# Mutational analysis of a nanobody against a YgaB family protein

## The starting complex

The target was a YgaB family protein from *Bacillus alveayuensis*; the sequence used may be one domain of it.

Target sequence: MQSRFDQLVREQLATMEKLLFIQGEMERCQQLQTLLQDDEMIQEVESQISEMRQQLHNIQKTFERQTEEVIKTYQLEHI

The binder was a nanobody of 113 residues, numbered sequentially along the chain rather than by an antibody scheme.

Starting binder sequence: DVQLVESGGGLVQPGGSLRLSCAASESTINFAVMAWYRQGPGEQRELVAVILLGGRIAYADSVKGRFTISRDNAKNMVYLLMSNLRPEDTAVYYCNRDPNGPWGQGTQVTVSS

This is the structural model for those sequences.
């Protein structure tokens, strides 16, 4: 069984991987926007970017909370 | 880098159908935004279809109702099913995830009357 600290670090790393994936995909969608001519494509891509921005905001908050827990757990386990 | 290889092009008569395939060298295209582009003789490359996160799909007006983009994540494949083809669909077709490149060799589709 993993320690509480190890579990929190693994969760934090998973959150970082999600963050990096969504950031990369948002950047690619923003680059795609320069090529769009069709109104429906424009609307779908803009909606996707808006959803990604919200996901990034939520993931960043989760990462911040996880960072606080990792620090607290490290301090408790290394008295 | 992911390598993307297009295939499935060929010569067809107007009204015909083809299925293009985009094979990825790695699973990194799974769940990612993927698109099909085409470039006709002497023309700029244009976007024809995109599959977005969560499976949302959009098409250029010129192909709407005739082309279908899809993906098979188990096989690392993205497809473009083209039906009711017209001479103006003649182009080299490319798949890509990064619109700044790099670009593959593409697959030639020729619709001759």
């Amino acid at each position: 069984m993993q320690s509480r600290f190890d579990q929190l670090v693994r969760e934090q790393l998973a959150t970082m991987e999600k963050l990096l994936f969504i950031q990369g995909e948002m950047e690619r969608c923003q680059q795609l926007q320069t090529l769009l001519q069709d109104d429906e494509m424009i609307q779908e891509v803009e909606s996707q970017i808006s959803e990604m921005r919200q996901q990034l905001h939520n993931i960043q908050k989760t990462f911040e909370r996880q960072t606080e827990e990792v620090i607290k757990t490290y301090q408790l386990e290394h008295i | 880098d992911v390598q993307l290889v297009e295939s499935g092009g060929g010569l067809v008569q107007p009204g015909g159908s083809l299925r293009l395939s985009c094979a990825a060298s790695e699973s990194t295209i799974n769940f990612a935004v993927m698109a099909w582009y085409r470039q006709g003789p002497g023309e700029q490359r244009e976007l024809v279809a995109v599959i977005l996160l969560g499976g949302r799909i959009a098409y250029a007006d010129s192909v709407k109702g005739r082309f279908t983009i899809s993906r098979d994540n188990a096989k690392n494949m993205v497809y473009l099913l083209m039906s009711n083809l017209r001479p103006e669909d003649t182009a080299v077709y490319y798949c890509n995830r990064d619109p700044n490149g790099p670009w593959g060799q593409g697959t030639q589709v020729t619709v001759s009357s």

Every structure and outcome below was computed by a structure prediction model; none has been tested by experiment.

In the starting model, the nanobody lay across two helical stretches of the target and the loop between them. In CDR2, L53 packed on target residues F21, E25, Q48 and M52, while L52 packed on E44, V45 and Q48. Beside them, R56 formed salt bridges with E44 and E51. In CDR3, R97 paired with E25 and P99 packed on Q31 and L32. The backbone of V33, in CDR1, hydrogen-bonded to E25. Framework residues completed the surface: L47 packed on L32 and M41, and K64 formed a salt bridge with E40.

## CDR1 and the edge of CDR2

The first mutant carried A32G and Y59S. A32, in CDR1, made only slight contact with target residues F21 and E25; Y59, at the end of CDR2, just reached D38 and M41. Now, when it came to A32G with Y59S, predicted binding to the target got better, and this mutant became the template. G32 and S59 kept the same slight contacts. Elsewhere, R56 no longer packed on E44 and N100 lost a hydrogen bond to Q31, so the contacts did not explain the gain.

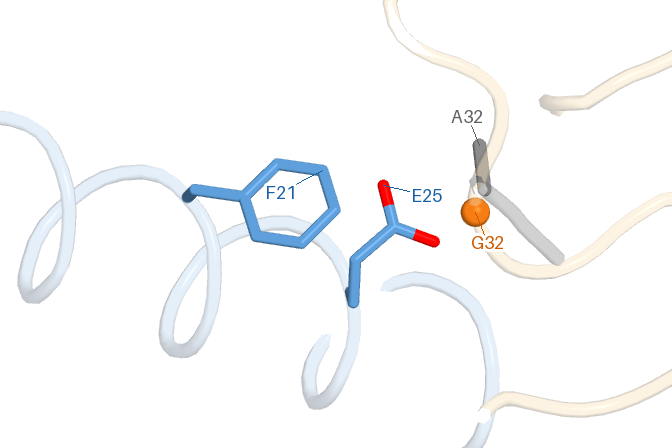
Close-up of A32G near target residues F21 and E25, with the old side chain in gray, the new one in orange and the target's residues in blue. Here and below, any dashes link polar atoms that lie close in one sampled model; a bond that most other predictions lack is treated as absent in the text.

The next mutant combined V33P in CDR1 with A58G in CDR2. V33 packed on the target's C29 and made a backbone hydrogen bond to E25, while A58 packed on M41. If V33P and A58G were made, binding of this binder to the target would probably be compromised, so the template was kept. P33 packed on C29 and L32 but lost the backbone hydrogen bond, G58 retained only slight contact with M41, and the whole pose shifted. Proline's rigid ring may have disturbed the CDR1 backbone, although A58G could have contributed.

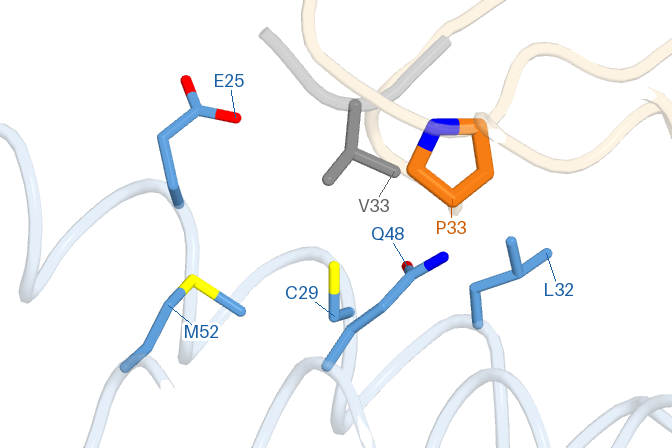
Close-up of V33P with target residues E25, C29, L32, Q48 and M52.

## Charged residues in CDR2 and CDR3

V50T, R56K and R97A were made together. V50, in CDR2, packed on the target's M41. R56 held salt bridges to E44 and E51 and a hydrogen bond to S47, and R97, in CDR3, held one salt bridge to E25 while packing on R28 despite the like charge. Entry — V50T/R56K/R97A, binder against the target, as predicted: a large regression from the template, which stayed in place. The model could not place the mutant reliably, so no new contacts could be read. Alanine cannot replace the charge that R97 offered E25, which may have mattered, but the three mutations were not separated.

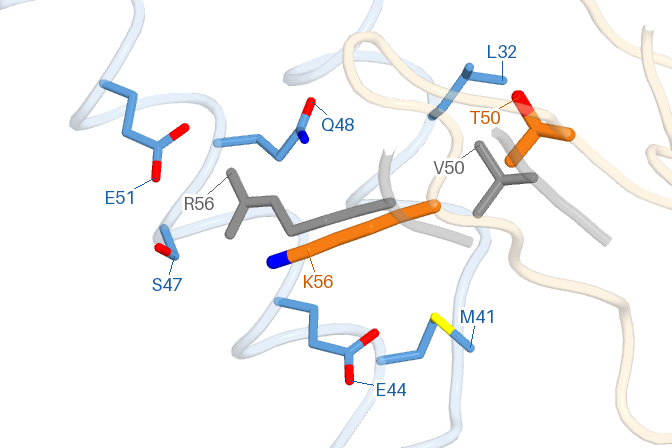
Close-up of R56K and V50T with target residues L32, M41, E44, S47, Q48 and E51.

N30F and D98Y placed an aromatic residue in each of two loops. N30, in CDR1, packed on the target's F21; D98, in CDR3, made only slight contact with Q31. Now, when it came to N30F with D98Y, predicted binding got far worse, and the template was unchanged. Again no dependable pose emerged. The two large rings may have been hard to accommodate, but the model did not show which one was at fault, if either.

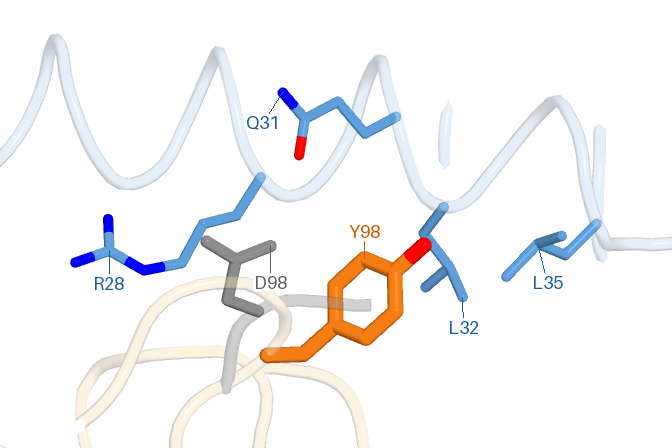
Close-up of D98Y with target residues R28, Q31, L32 and L35.

## The CDR3 tip

G32S was combined with two CDR3 mutations, P99L and N100Y. G32 lay lightly against target residues F21 and E25, P99 packed on Q31, L32 and L35, and N100 only grazed Q31. If G32S, P99L and N100Y were made, binding of this binder to the target would probably be strongly compromised; the template was retained. Several contacts were nevertheless gained: S32 hydrogen-bonded to E25, Y100 packed on Q31, and D98 formed a salt bridge with R28. L99 kept Q31 and L35 but lost L32, and L53 no longer packed on E25. These modest losses did not account for so large a drop.

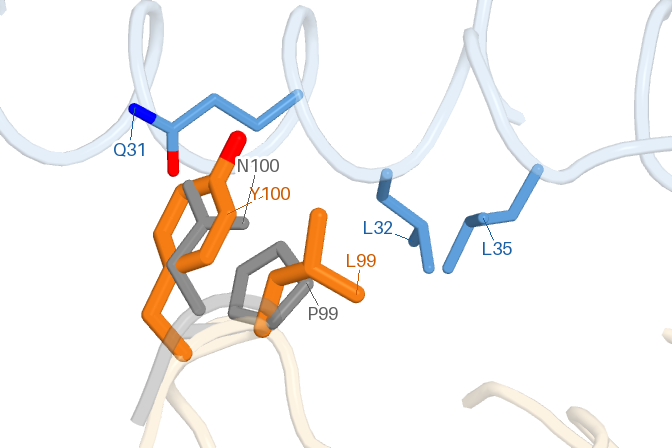
Close-up of P99L and N100Y with target residues Q31, L32 and L35.

The following mutant carried D98Q, P99E and N100Y, all in CDR3. In the template, D98 and N100 each touched the target's Q31 only slightly, whereas P99 packed on Q31, L32 and L35. Entry — D98Q/P99E/N100Y, binder against the target, as predicted: a large regression, with no change of template. Q98 packed on R28, and the backbone of R97 gained a hydrogen bond to R28. E99, however, kept only slight contact with Q31, as did Y100, and V33 lost its packing on C29. A charged glutamate was probably a poor substitute for proline beside L32 and L35.

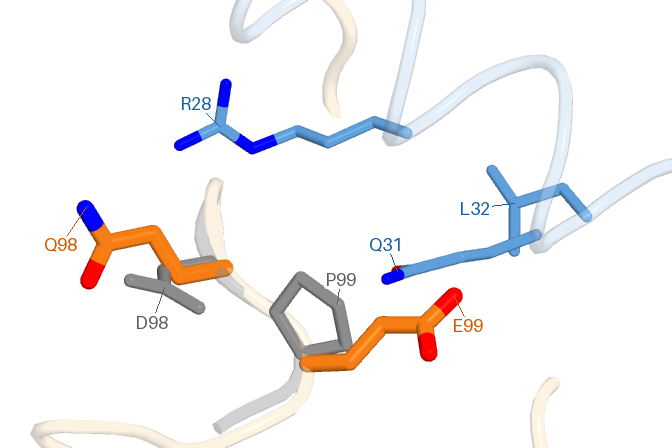
Close-up of P99E and D98Q with target residues R28, Q31 and L32, the old binder laid onto the new pose.

## The CDR2 leucines and their surroundings

L53D was paired with S59F. L53 packed on the target's F21, E25, Q48 and M52 and made a backbone hydrogen bond to Q48; S59 had only slight contact with D38 and M41. Now, when it came to L53D with S59F, predicted binding got far worse, and the template stood. D53 kept the backbone hydrogen bond but none of the packing, and F59 found no stable contact. L47 also lost M41, and K64 lost its salt bridge with E40. Aspartate is poorly suited to packing on F21 and M52, and its negative charge was unlikely to be welcome near E25.

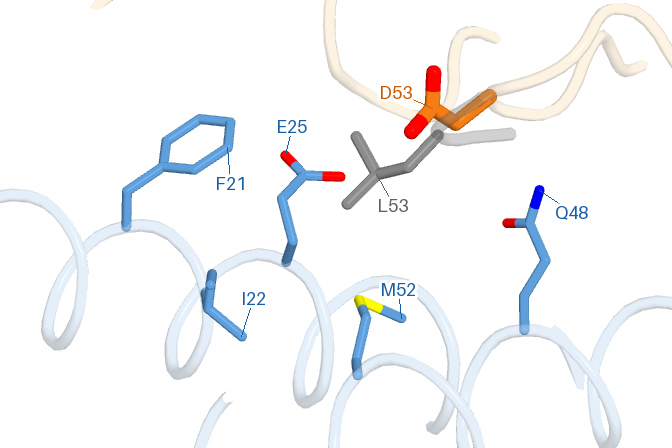
Close-up of L53D with target residues F21, I22, E25, Q48 and M52.

S59M and D98L introduced two hydrophobic side chains. S59 lay near the target's D38 and M41, and D98 near Q31, each with slight contact only. If S59M and D98L were made, binding of this binder to the target would probably be severely compromised, and the template was not replaced. The mutant had no reliable pose, and the weak contacts of the original residues offered no explanation for the size of the loss.

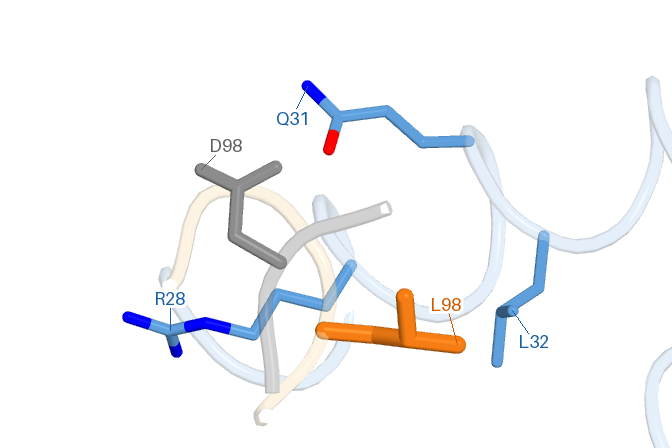
Close-up of D98L with target residues R28, Q31 and L32, the variant laid onto the earlier design's pose.

L52H and L53F altered neighboring leucines in CDR2. L52 packed on the target's E44, V45 and Q48, while L53 packed on F21, E25, Q48 and M52 and held Q48 through its backbone. Entry — L52H/L53F, binder against the target, as predicted: a large regression from the template, which was kept. No new contacts could be assigned with confidence. Phenylalanine is hydrophobic but bulkier than leucine, and histidine is more polar, so either change may have upset the packing.

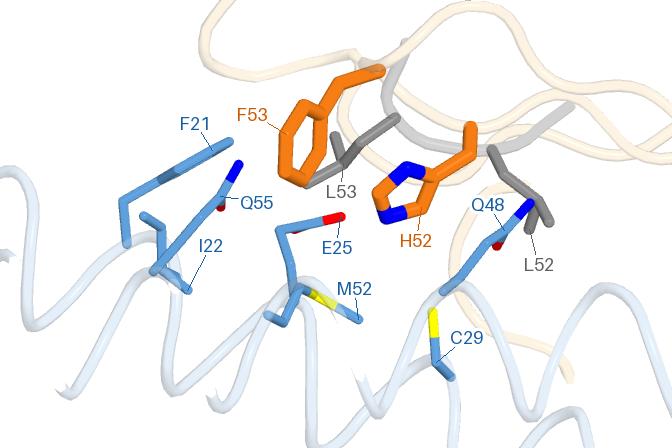
Close-up of L53F and L52H with target residues F21, I22, E25, C29, Q48, M52 and Q55.

L53S was then tested alongside N100T. L53 had the same packing and backbone contacts as before, and N100 made slight contact with the target's Q31. Now, when it came to L53S with N100T, predicted binding got far worse, leaving the template as it was. S53 retained only a slight contact with Q48, and T100 still grazed Q31. V50 gained packing on L32, while R97 lost its packing on R28. Serine was probably too small and polar to replace leucine's contacts with F21 and M52.

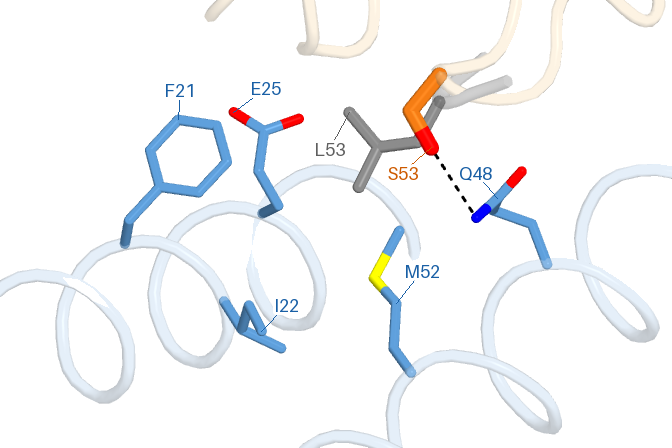
Close-up of L53S with target residues F21, I22, E25, Q48 and M52.

V33R in CDR1 was joined to S59F in CDR2. V33 packed on the target's C29 and used its backbone to hydrogen-bond to E25; S59 touched D38 and M41 slightly. If V33R and S59F were made, binding of this binder to the target would probably be greatly compromised, and the template remained. The model gave no trustworthy placement for either new side chain. Arginine is much larger than valine and may not have fitted the same space, but S59F remained a possible cause.

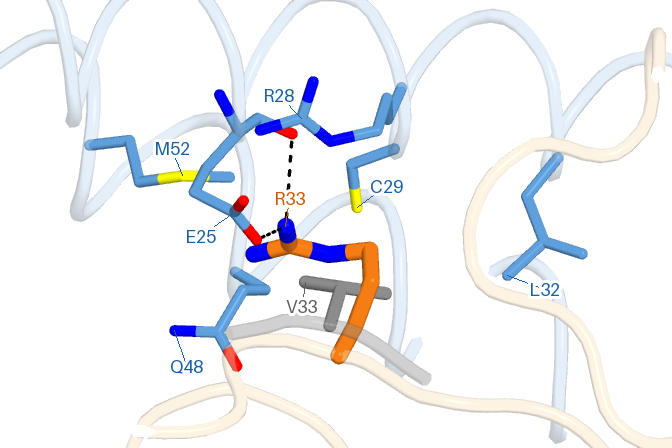
Close-up of V33R with target residues E25, R28, C29, L32, Q48 and M52.

## R56 and the CDR1 and CDR3 loops

The next mutant held N30V, R56L and P99S. N30 packed on the target's F21, R56 bridged E44 and E51 and hydrogen-bonded to S47, and P99 packed on Q31, L32 and L35. Entry — N30V/R56L/P99S, binder against the target, as predicted: a large regression, and the template was retained. V30 had no stable contact, L56 packed on E44 alone, and S99 kept only L35. D98 gained a salt bridge with R28, but V33 lost C29, L52 lost E44 and L53 lost Q48. Leucine cannot form the salt bridges made by R56, a likely part of the loss.

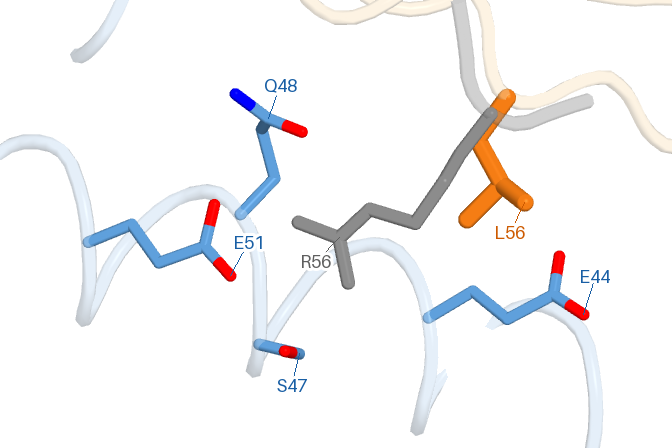
Close-up of R56L with target residues E44, S47, Q48 and E51.

F31T and D98S changed one residue in CDR1 and one in CDR3. F31 made slight contact with the target's F21, and D98 with Q31. Now, when it came to F31T with D98S, predicted binding got better, and this mutant became the new template. T31 still touched F21 slightly, while S98 hydrogen-bonded to Q31. R56 regained packing on E44, and V33 lost C29. The new polar contact with Q31 may have helped, but the effect of F31T was not isolated.

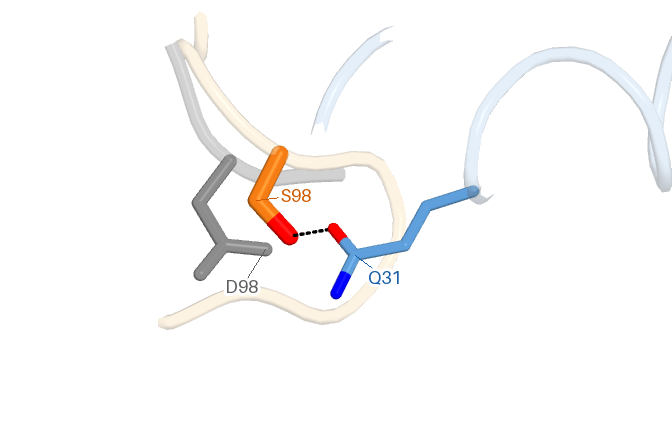
Close-up of D98S with target residue Q31.

## CDR2 revisited, with CDR1 and CDR3 partners

L53T and A58V were introduced into the new template. L53 still packed on the target's F21, E25, Q48 and M52 with its backbone hydrogen bond to Q48, and A58 packed on E40, M41 and E44. If L53T and A58V were made, binding of this binder to the target would probably be compromised, so the template was kept. T53 packed on E25 and M52, retained the backbone hydrogen bond and added another to Q48, but lost F21. V58 kept its contacts, while L47 lost L32, L52 lost V45 and R56 lost its packing on E44. Threonine's smaller hydrophobic surface was a plausible reason.

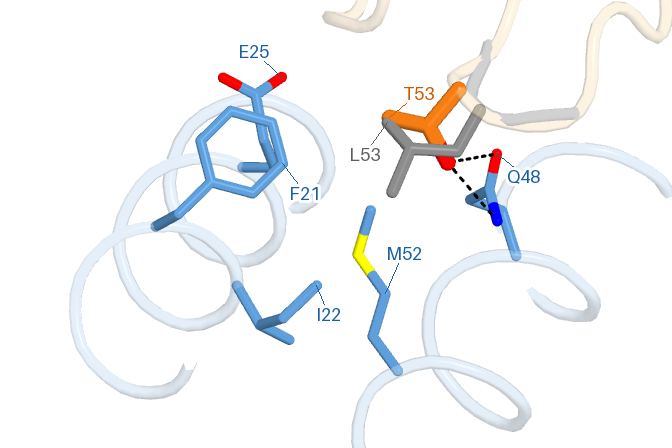
Close-up of L53T with target residues F21, I22, E25, Q48 and M52.

I57N, S59R and P99I came next. I57 lay lightly against the target's E40 and E44, S59 against E40 and M41, and P99 packed on Q31, L32 and L35. Entry — I57N/S59R/P99I, binder against the target, as predicted: an improvement on the template, which this mutant replaced. N57 kept its slight contacts, R59 formed a salt bridge with E40, and I99 packed on the same three residues as proline. V33 gained packing on R28, V50 on L32 and R56 on S47. In exchange, R56 lost its packing on E44 and hydrogen bond to S47, and S98 lost its hydrogen bond to Q31. The opposite charges of R59 and E40 probably helped, though the three mutations were not separated.

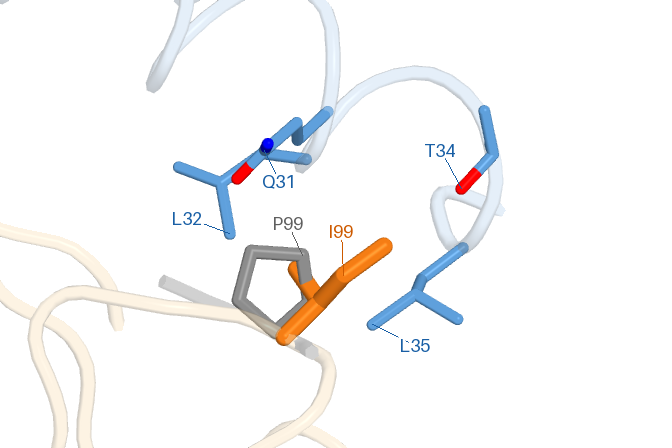
Close-up of P99I with target residues Q31, L32, T34 and L35.

G32T and N57A were made on this latest template. G32 made slight contact with the target's F21 and E25, and N57 with E40 and E44. Now, when it came to G32T with N57A, predicted binding got far worse, and the template was not replaced. T32 gained a hydrogen bond to E25, but A57 kept only a slight contact with E44. V33 exchanged R28 for C29, L53 lost F21 and R56 lost S47. The added hydrogen bond evidently did not compensate, and the lost F21 packing may have contributed.

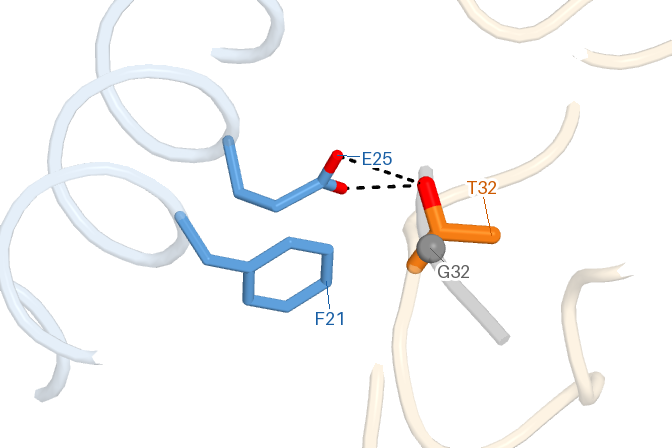
Close-up of G32T with target residues F21 and E25.

## The final complex and what this target wants

The best design overall was the I57N/S59R/P99I mutant, which also carried A32G, F31T and D98S. Its predicted binding was far better than that of the starting binder.

Final binder sequence: DVQLVESGGGLVQPGGSLRLSCAASESTINTGVMAWYRQGPGEQRELVAVILLGGRNARADSVKGRFTISRDNAKNMVYLLMSNLRPEDTAVYYCNRSINGPWGQGTQVTVSS

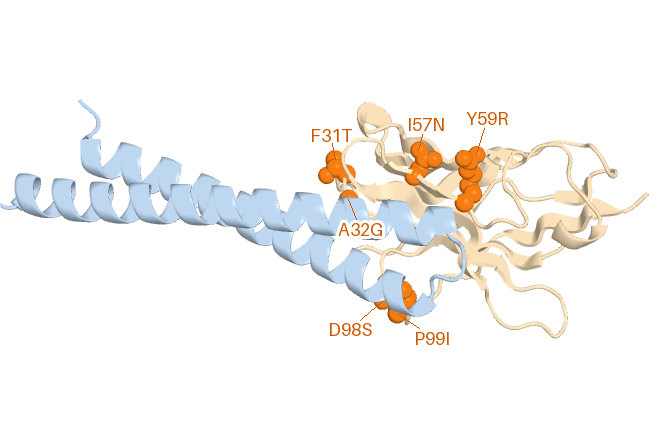
The whole final complex, with the target in pale blue, the binder in pale orange and the side chains that differ from the start as orange spheres.

The predictions favored a hydrophobic center surrounded by matched charges. Leucine at 53 suited the target's F21 and M52: aspartate, phenylalanine, serine and threonine all appeared in weaker mutants, though always with a second mutation. L52 was best left intact on the same evidence, from a single paired test. At 99, proline and isoleucine both served beside L32 and L35. Glutamate and serine appeared in much weaker mutants, as did leucine, so hydrophobicity alone was no guarantee.

Arginine was favored at 56, facing E44 and E51, and at 97, facing E25. Lysine or leucine at 56 and alanine at 97 occurred only in much weaker combinations. At 59, arginine offered E40 an opposite charge; serine was tolerated, while phenylalanine and methionine accompanied large losses. K64 also paired with E40 but was never varied.

In CDR1, the predictions favored valine at 33 over proline or arginine, and glycine at 32 over serine or threonine, even though both of those gained a hydrogen bond to E25. Serine at 98 belonged to the best design, whereas tyrosine, glutamine and leucine there did not fare well in combination. For further designs, the predictions favored keeping the leucines and arginines, adding charge only opposite the target's glutamates, and avoiding bulky or charged replacements where the binder packs closely. Because mutations were made in groups, each of these preferences remains provisional.